A nanobody against a bacterial DUF2007 domain

At the centre of this site sat a lysine, on a strand of the target, offering a binder its backbone for hydrogen bonds, its long hydrocarbon stem for packing and its charged tip for a salt bridge. The target was a DUF2007 domain-containing protein from a candidate division KSB1 bacterium, and the binder was a nanobody. All the structures and binding effects described here were computed, and none was measured.

Target sequence: MRQKQVVVGKFDNAFEAEIAKGHLAAAGIDASILKDDGGGMFPSLQQTAGVQLVVAETQEKEARAILQEKSILT

Starting nanobody: QVQLVESGGGSVQAGGSLRLSCAASGSISSLSAMAWFRQAPGKGREGVAVIQVRTSYRDAVKGRFTISQDNAKNTLYLQMNSLKPEDTAMYYCAADRSIFFGSLWERSGYYDYWGQGTQVTVSS

Predicted starting complex, target first:
């Protein structure tokens, strides 16, 4: 069965999201980056520059704790 | 689901103070960010203050406004001191499950939960 995914972090750019993804991977958490690529499918989101980092719901609490620690340091 | 309800708005003379409250209910333990936004007529909705791990403020209110939360995270406050006519706006409570990095907390489009707003009017 496919696990439900939840957004744990939102970033200004993909570079910051990749750094955060790397921190989660080092802790054994598999995360994916979702970007608004501006392909025209979502006109109401065209002017949004956000990047989202998602994890399985079962790993949400641990991922959030790691990201909260990293948000303080950066 | 999360429900947010603002209160404490009203009219005040410049130099005065108001305290806004936002009652949160539902699945509130899953929230990471809680924020106040404001919108003056004809303008976009702008972030005023946020609390996640730390607090952050829009420059125009720094030193005058204080965001705080009770221990159970079920009430968010905005203490507004030294109010100016420029602070006149509809004030909204917002919340999100995710953690914001950089300046994204200021952008209304990234919050999933919103209250209905409470009006603050500051007369000169």
């Amino acid at each position: 069965m496919r696990q439900k995914q939840v957004v744990v972090g939102k970033f200004d750019n993909a570079f910051e999201a990749e750094i955060a993804k790397g921190h989660l991977a080092a802790a054994g958490i598999d995360a994916s980056i979702l970007k608004d690529d501006g392909g025209g499918m979502f006109p109401s989101l065209q002017q949004t520059a956000g990047v989202q980092l998602v994890v399985a719901e079962t790993q949400e609490k641990e991922a959030r704790a790691i990201l909260q620690e990293k948000s303080i340091l950066t | 689901q999360v429900q947010l309800v603002e209160s404490g708005g009203g009219s005040v003379q410049a130099g005065g103070s108001l305290r806004l409250s936002c009652a949160a209910s539902g699945s509130i333990s899953s929230l990471s960010a809680m924020a106040w936004f404001r919108q003056a007529p004809g303008k976009g909705r702008e972030g005023v203050a946020v609390i996640q791990v730390r607090t952050s403020y829009r420059d125009a209110v720094k030193g005058r406004f204080t965001i705080s939360q009770d221990n159970a995270k079920n009430t968010l406050y905005l203490q507004m001191n030294s109010l100016k006519p420029e602070d006149t706006a509809m004030y909204y409570c917002a919340a999100d499950r995710s953690i914001f990095f950089g300046s994204l907390w200021e952008r209304s489009g990234y919050y999933d939960y919103w209250g209905q707003g409470t009006q603050v009017t500051v007369s000169s």

Numbering runs sequentially along each chain, without an antibody scheme. The lysine was the target's K10. The binder's CDR3 lay along its strand, where I99 and F101 paired backbone to backbone with the target's V8 and K10 while reaching over to the helix bearing R64, L67 and Q68. The binder's D96 and R97 formed salt bridges with the target's K10 and E60, respectively. In what follows, mutated residues are always the binder's, and the partners they touched are the target's.

Design 1. We began with S32L/R97I/F100N/Y110F. S32 in CDR1 had grazed R64 and Q68. In CDR3, R97 had paired with E60, F100 had rested on K10, and Y110 had hydrogen-bonded to the backbone of A49 and G50. As far as binding the target went, the set was predicted to be detrimental. The binder could not be placed reliably. Losing a salt bridge and the cover over K10 may have mattered, but the mutations could not be judged separately.

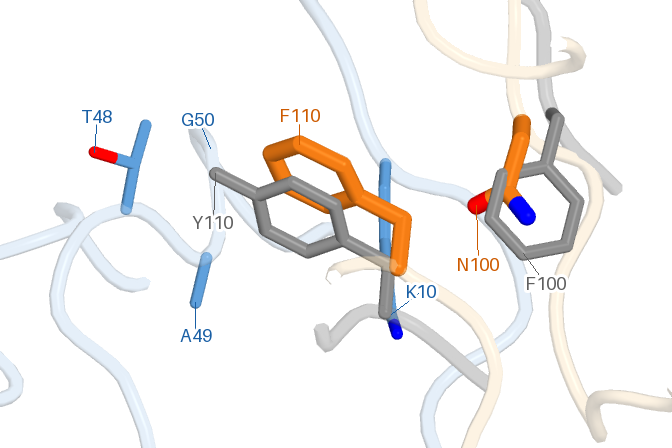
Y110F and F100N near the target's K10, T48, A49 and G50, with old side chains in gray, new ones in orange and target residues in blue. Only one of the repeated predictions is pictured each time, with dashes for its possible hydrogen bonds; the text goes by what most predictions agree on, which may be fewer bonds.

Design 2. F101M, made on the starting design, replaced a CDR3 ring that lay against F11, L67 and S71. Our calculations indicated that it disfavored complex formation. No dependable binding geometry emerged. Methionine is hydrophobic too, so the likely loss was shape: a flexible chain substitutes poorly for a flat ring between strand and helix.

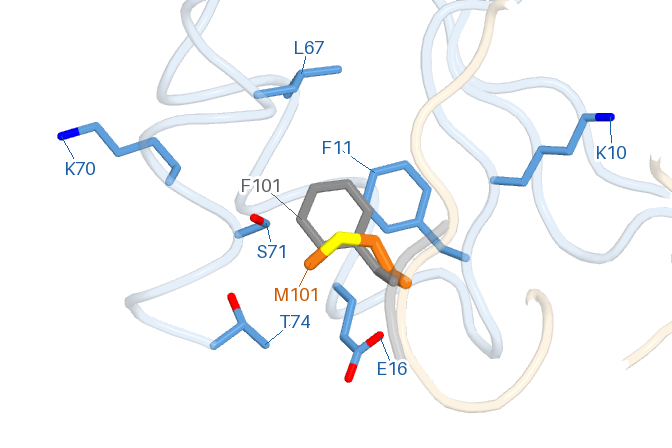
F101M with the target's K10, F11, L67 and S71.

Design 3. Next came S56Y/I99M/F100L/Y110T. S56 in CDR2 had no lasting partner, I99 had leaned on R64, L67 and Q68, F100 had covered K10, and Y110 had reached A49 and G50. The resulting binder was predicted to be far tighter than the starting design, and all four mutations were carried forward. M99 kept the strand pairing, L100 still covered K10, and T110 kept a backbone hydrogen bond to K10, while Y56 found no regular partner. Some contacts actually disappeared, including the one between the binder's F101 and the target's L67, so the contacts did not explain the gain.

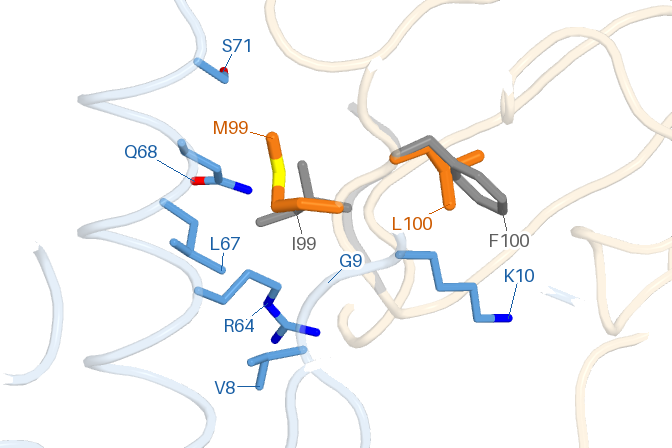
I99M and F100L with the target's V8, K10, R64, L67 and Q68.

Design 4. G102P altered a CDR3 glycine that only brushed D12. It likely disfavored complex formation, and by a wide margin. The model found no trustworthy arrangement of the two chains. Proline restricts the backbone and lacks an amide hydrogen, and either feature could have disturbed the loop just beyond F101.

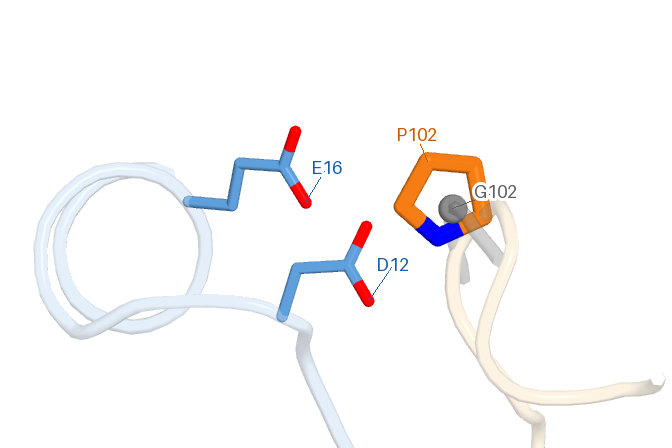
G102P with the target's D12 and E16.

Design 5. S98A removed the hydroxyl from a CDR3 serine lying against V7, V8, G9 and K10. According to the structural model, it increased binding, and it was kept. A98 touched the same stretch, and the binder's S32 gained a hydrogen bond to the target's R64. A methyl group probably suited this close, largely nonpolar surface better than a hydroxyl that had to shed its water.

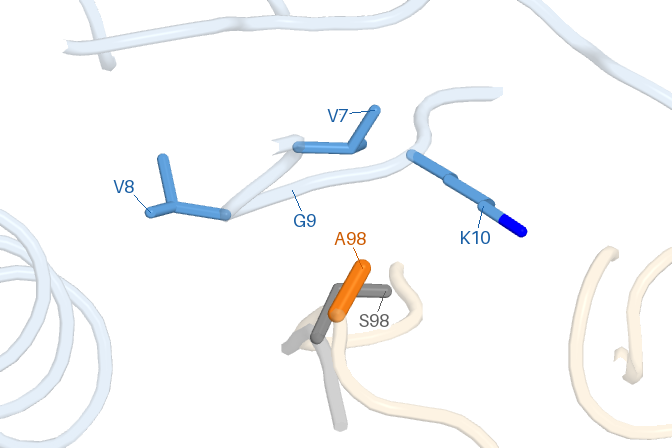
S98A against the target's V7, V8, G9 and K10.

Design 6. In S30K/S32N/R54V/G102Y, the old S30 and S32 had hydrogen-bonded to R64, R54 in CDR2 had bonded to the backbone of S71 and I72, and G102 had skimmed D12. Carrying these mutations, the binder was predicted to bind far worse than the best design so far. Its position on the target became uncertain. A lysine near R64, lost hydrogen bonds and bulk at 102 were all possible causes.

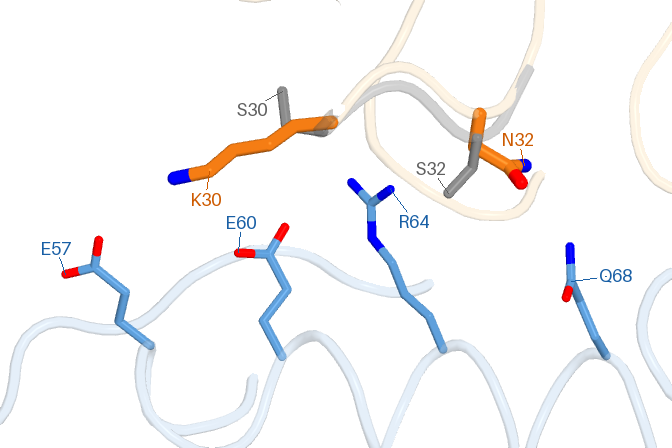
S30K and S32N near the target's E57, E60, R64 and Q68.

Design 7. D96W/L100Q/G102I/R107A lay wholly in CDR3. D96 had formed the salt bridge with K10, L100 had rested on that same lysine, and G102 and R107 had lightly touched D12 and Q47, respectively. For binding, the combination was computed to be strongly detrimental. The nanobody docked differently, with Q100 grazing K21, I102 grazing I33, and W96 and A107 without stable partners. Removing both charge pairing and nonpolar cover from K10 may have helped dislodge it.

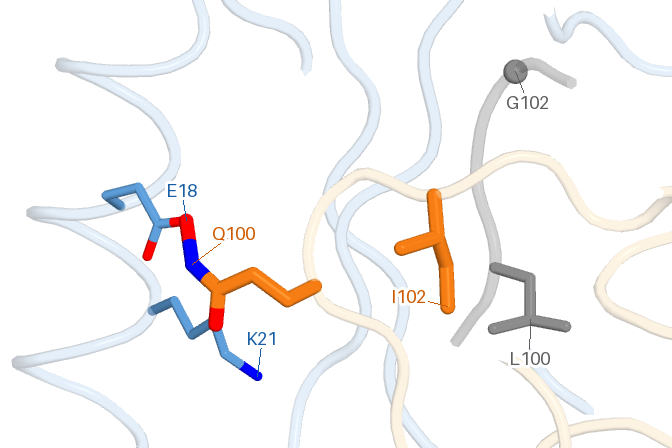
G102I and L100Q in an overlay of the two designs, with the target's E18 and K21.

Design 8. A98S/M99I/G109R/T110Y restored three starting residues and added an arginine. A98 had lain along the strand, M99 had touched Q68, G109 had brushed T48, and T110 had bonded to K10 and the T48 backbone. Our calculations indicated that the set strongly disfavored complex formation. Strand pairing survived, I99 reached R64 and L67, and Y110 met A49, but the binder's R97 lost its salt bridge to the target's E60. That loss and the returning hydroxyl at 98 may both have contributed.

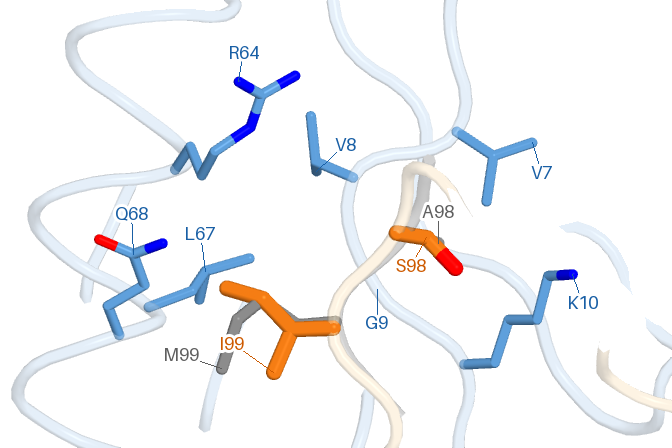
M99I and A98S with the target's V7 to K10, R64, L67 and Q68.

Design 9. We then came to R97E/F101N/S103A/G109S. R97 had paired with E57 and E60, F101 had lain against F11 and S71, S103 had hydrogen-bonded to D12, and G109 had grazed T48. This binder was expected to be far looser than the best design so far. No convincing complex was obtained. Plausibly, an acid facing two glutamates and the loss of the ring at 101 were both costly.

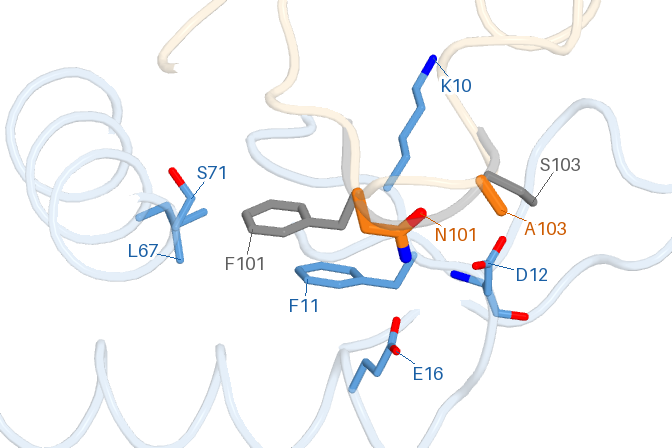
F101N and S103A overlaid near the target's K10, F11, D12, L67 and S71.

Design 10. T110F replaced a threonine that hydrogen-bonded to K10 and to the backbone of T48. It likely left complex formation about unchanged, and threonine stayed. F110 kept the backbone bond to K10 and spread over K10, T48, A49 and G50, but the bond to T48 vanished, as did the side-chain bond from the binder's S103 to the target's D12. Added packing seemed to offset lost polar contacts.

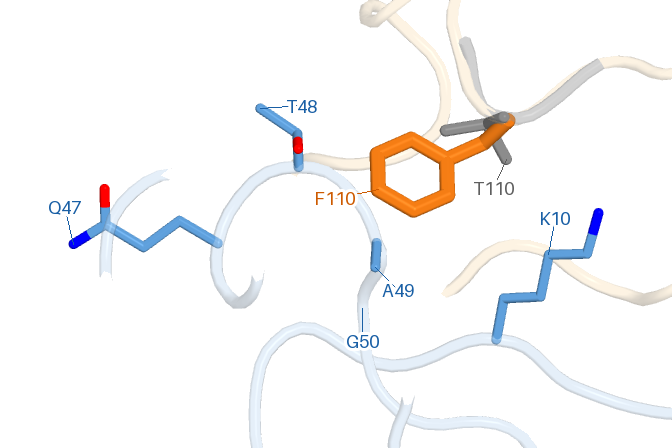
T110F with the target's K10, T48, A49 and G50.

Design 11. L100R changed the leucine that rested on K10. According to the structural model, it sharply decreased binding. R100 brought its positive charge close to the lysine's, so repulsion probably took the place of a comfortable nonpolar contact.

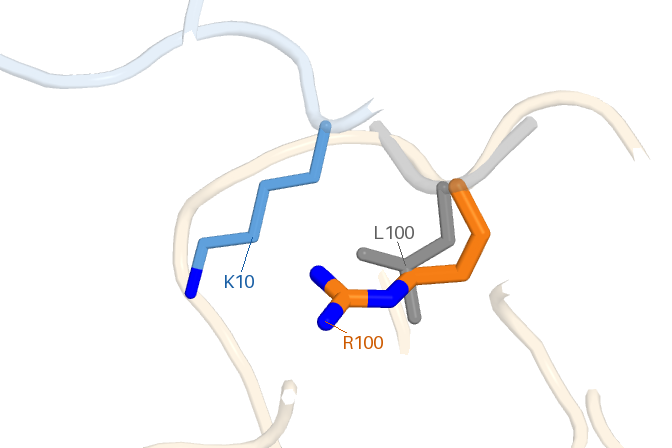
L100R beside the target's K10.

Design 12. In A98Q/M99H/G102R/D112Q, the old A98 had sat against the strand, M99 had paired with V8 and K10, and G102 and D112 had been in faint contact with D12 and K10, respectively. With these mutations, the binder was predicted to bind far worse than the best design so far. The model could not settle on a docking. Larger polar groups at 98 and 99 may have crowded the strand, although the other mutations could also have been responsible.

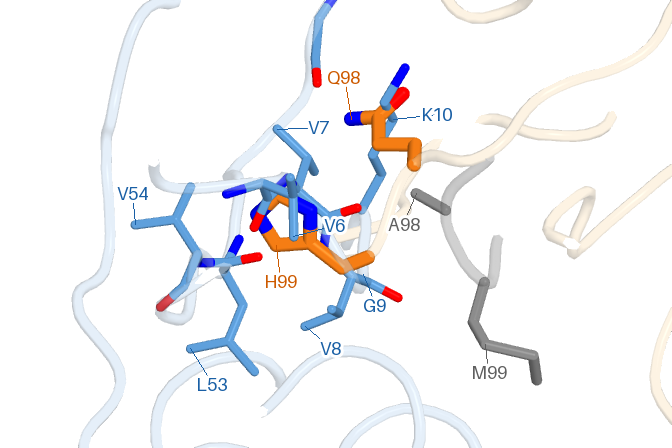
M99H and A98Q overlaid near the target's V6 to K10.

Design 13. R97L/L104G/G109S/T110A touched both flanks of the paired strand. R97 had bridged to E57 and E60, L104 had covered K10, F11 and G50, and G109 and T110 had been next to T48. The predicted effect on binding was strongly detrimental. L97 merely grazed R64, G104 grazed D12, S109 skimmed Q46 to A49, and A110 kept just the backbone bond to K10. Losing salt bridges and a hydrophobic patch together was the likely cost.

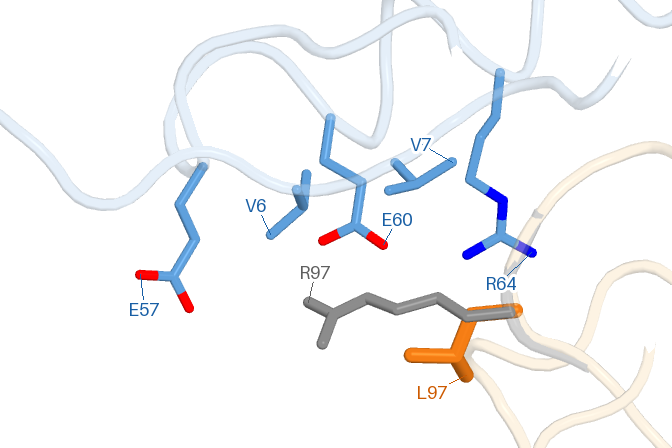
R97L with the target's V6, E57, E60 and R64.

Design 14. Next was S32Y/R97K/A98V/L104M. S32 had bonded to R64, R97 had paired with E57 and E60, A98 had fitted against the strand, and L104 had covered K10, F11 and G50. Our calculations indicated that these mutations greatly disfavored complex formation. M104 and V98 kept their neighbours, but K97 made no salt bridge and Y32 only brushed the helix. The binder also lost the backbone bonds from its S30 to R64 and from its M99 to V8. Valine may have been too bulky to let the strands close, though it was not tested alone.

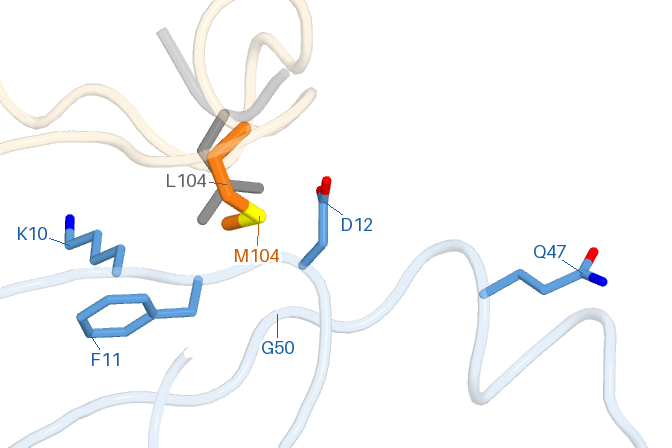
L104M with the target's K10, F11, D12 and G50.

Design 15. M99V replaced a methionine whose backbone paired with V8 and K10 and whose side chain touched Q68. The resulting binder was predicted to be tighter than the best design so far, and valine was carried forward. V99 kept the pairing and nestled against R64, L67 and Q68. The binder's F101 regained the target's L67, although its S32 let go of R64. A compact, strand-favoring side chain probably fitted better than methionine. Isoleucine had touched the same helix residues, but had only been compared alongside other mutations.

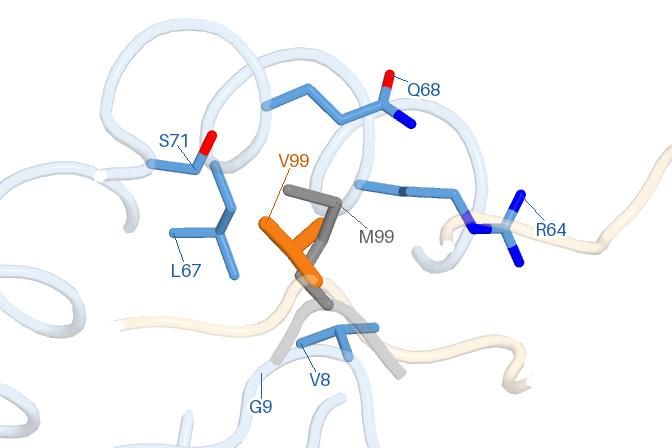
M99V with the target's V8, R64, L67 and Q68.

Design 16. In V53A/A98T/G102P/R107L, the old V53 in CDR2 had leaned on Q68, A98 had lain on the strand, and R107 had grazed D12. G102 by now made backbone hydrogen bonds with I72 and T74. The set likely disfavored complex formation severely. The binding geometry was left unresolved. Proline had been damaging by itself in design 4, so little could be inferred about the other mutations.

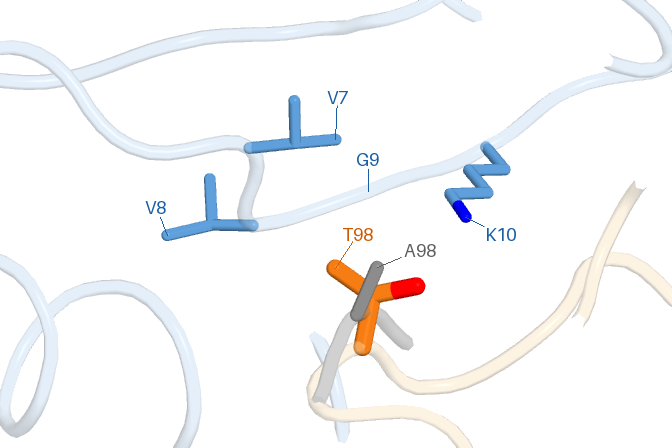
A98T overlaid against the target's V7, V8, G9 and K10.

Design 17. S30L/G102W/L104Q/T110M changed residues that had bonded to R64 (S30), paired with I72 and T74 (G102), covered K10, F11 and G50 (L104), and bonded to K10 (T110). According to the structural model, the combination greatly decreased binding. No credible placement was found. Tryptophan may have crowded the target's tail, and glutamine may have been too polar beside F11.

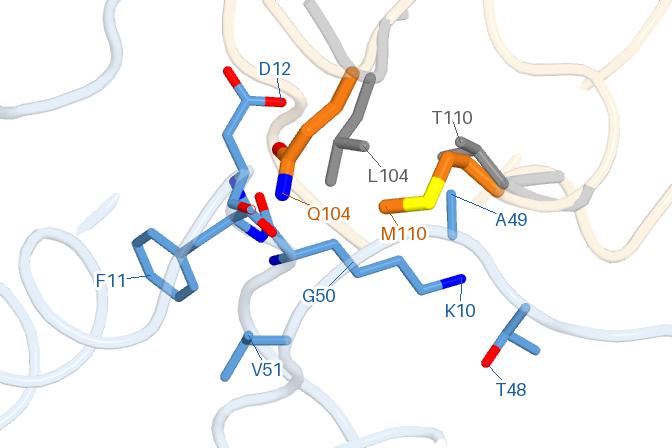
L104Q and T110M overlaid near the target's K10, F11, T48, A49 and G50.

Design 18. G102P was tried alone on the V99 background, where the glycine paired with the backbone of I72 and T74. Carrying it, the binder was predicted to bind far worse than the best design so far. P102 held no lasting contact. The binder's F101 lost L67 and its S103 lost a backbone bond to D12, which a new salt bridge from its R107 to D12 did not make up for. As in design 4, proline probably distorted the loop.

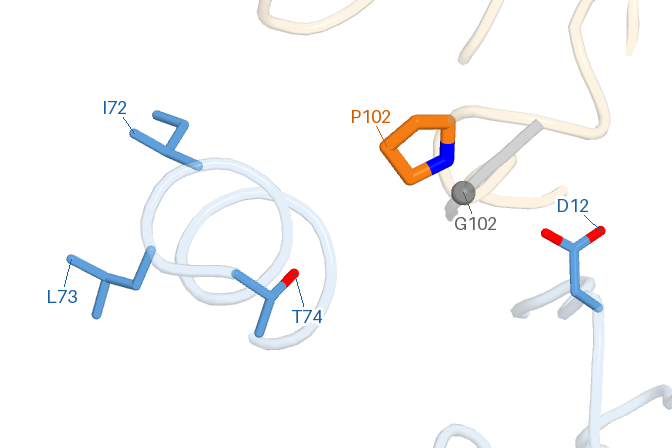
G102P with the target's D12, I72, L73 and T74.

Design 19. Q52F replaced a CDR2 glutamine that lightly touched S71 and L73. As far as binding went, it was computed to be highly detrimental. The nanobody shifted, with F52 lying against the target's Q5, L34 and V54 and bonding through its backbone to R2, while the binder's V53 left Q68. The ring's new contacts apparently came at the expense of a better original fit.

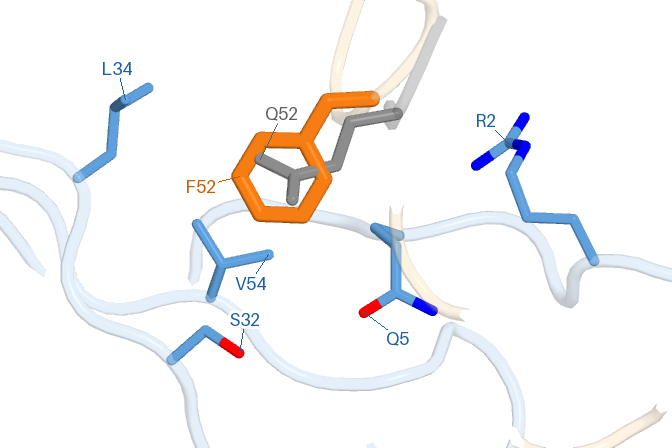
Q52F in an overlay of the two designs, with the target's R2, Q5, L34 and V54.

The best design overall was design 15, which carried S56Y/S98A/I99V/F100L/Y110T. It was predicted to bind far better than the starting nanobody, and its interface was modelled with confidence. In that model the binder's Y56 and W105 both rested on the target's L73.

Final nanobody: QVQLVESGGGSVQAGGSLRLSCAASGSISSLSAMAWFRQAPGKGREGVAVIQVRTYYRDAVKGRFTISQDNAKNTLYLQMNSLKPEDTAMYYCAADRAVLFGSLWERSGTYDYWGQGTQVTVSS

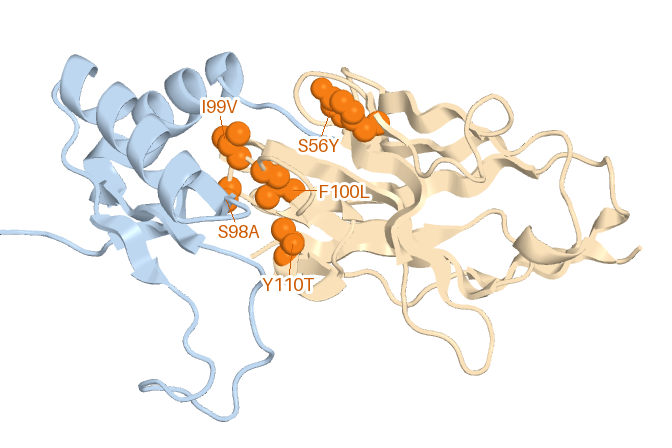
The final complex, with the target in pale blue, the binder in pale orange and the side chains that differ from the start as orange spheres.

So what did this target want? The predictions favored a CDR3 that paired its backbone, at 99 and 101, with the target's V8 and K10. Single mutations pointed to a small nonpolar alanine at 98, a compact valine at 99 against the helix, an uncharged leucine at 100 over K10, an aromatic ring at 101 beside F11 and L67, and glycine rather than proline at 102. Position 110 accepted threonine or phenylalanine about equally. The models also favored keeping D96 for the target's K10, R97 for its E60, S103 for its D12 and L104 over its F11, although these were only changed in groups. The predictions argued against positive charge at 100, a flexible chain at 101, proline at 102 and phenylalanine at 52, and less directly against bulk at 98 and 102.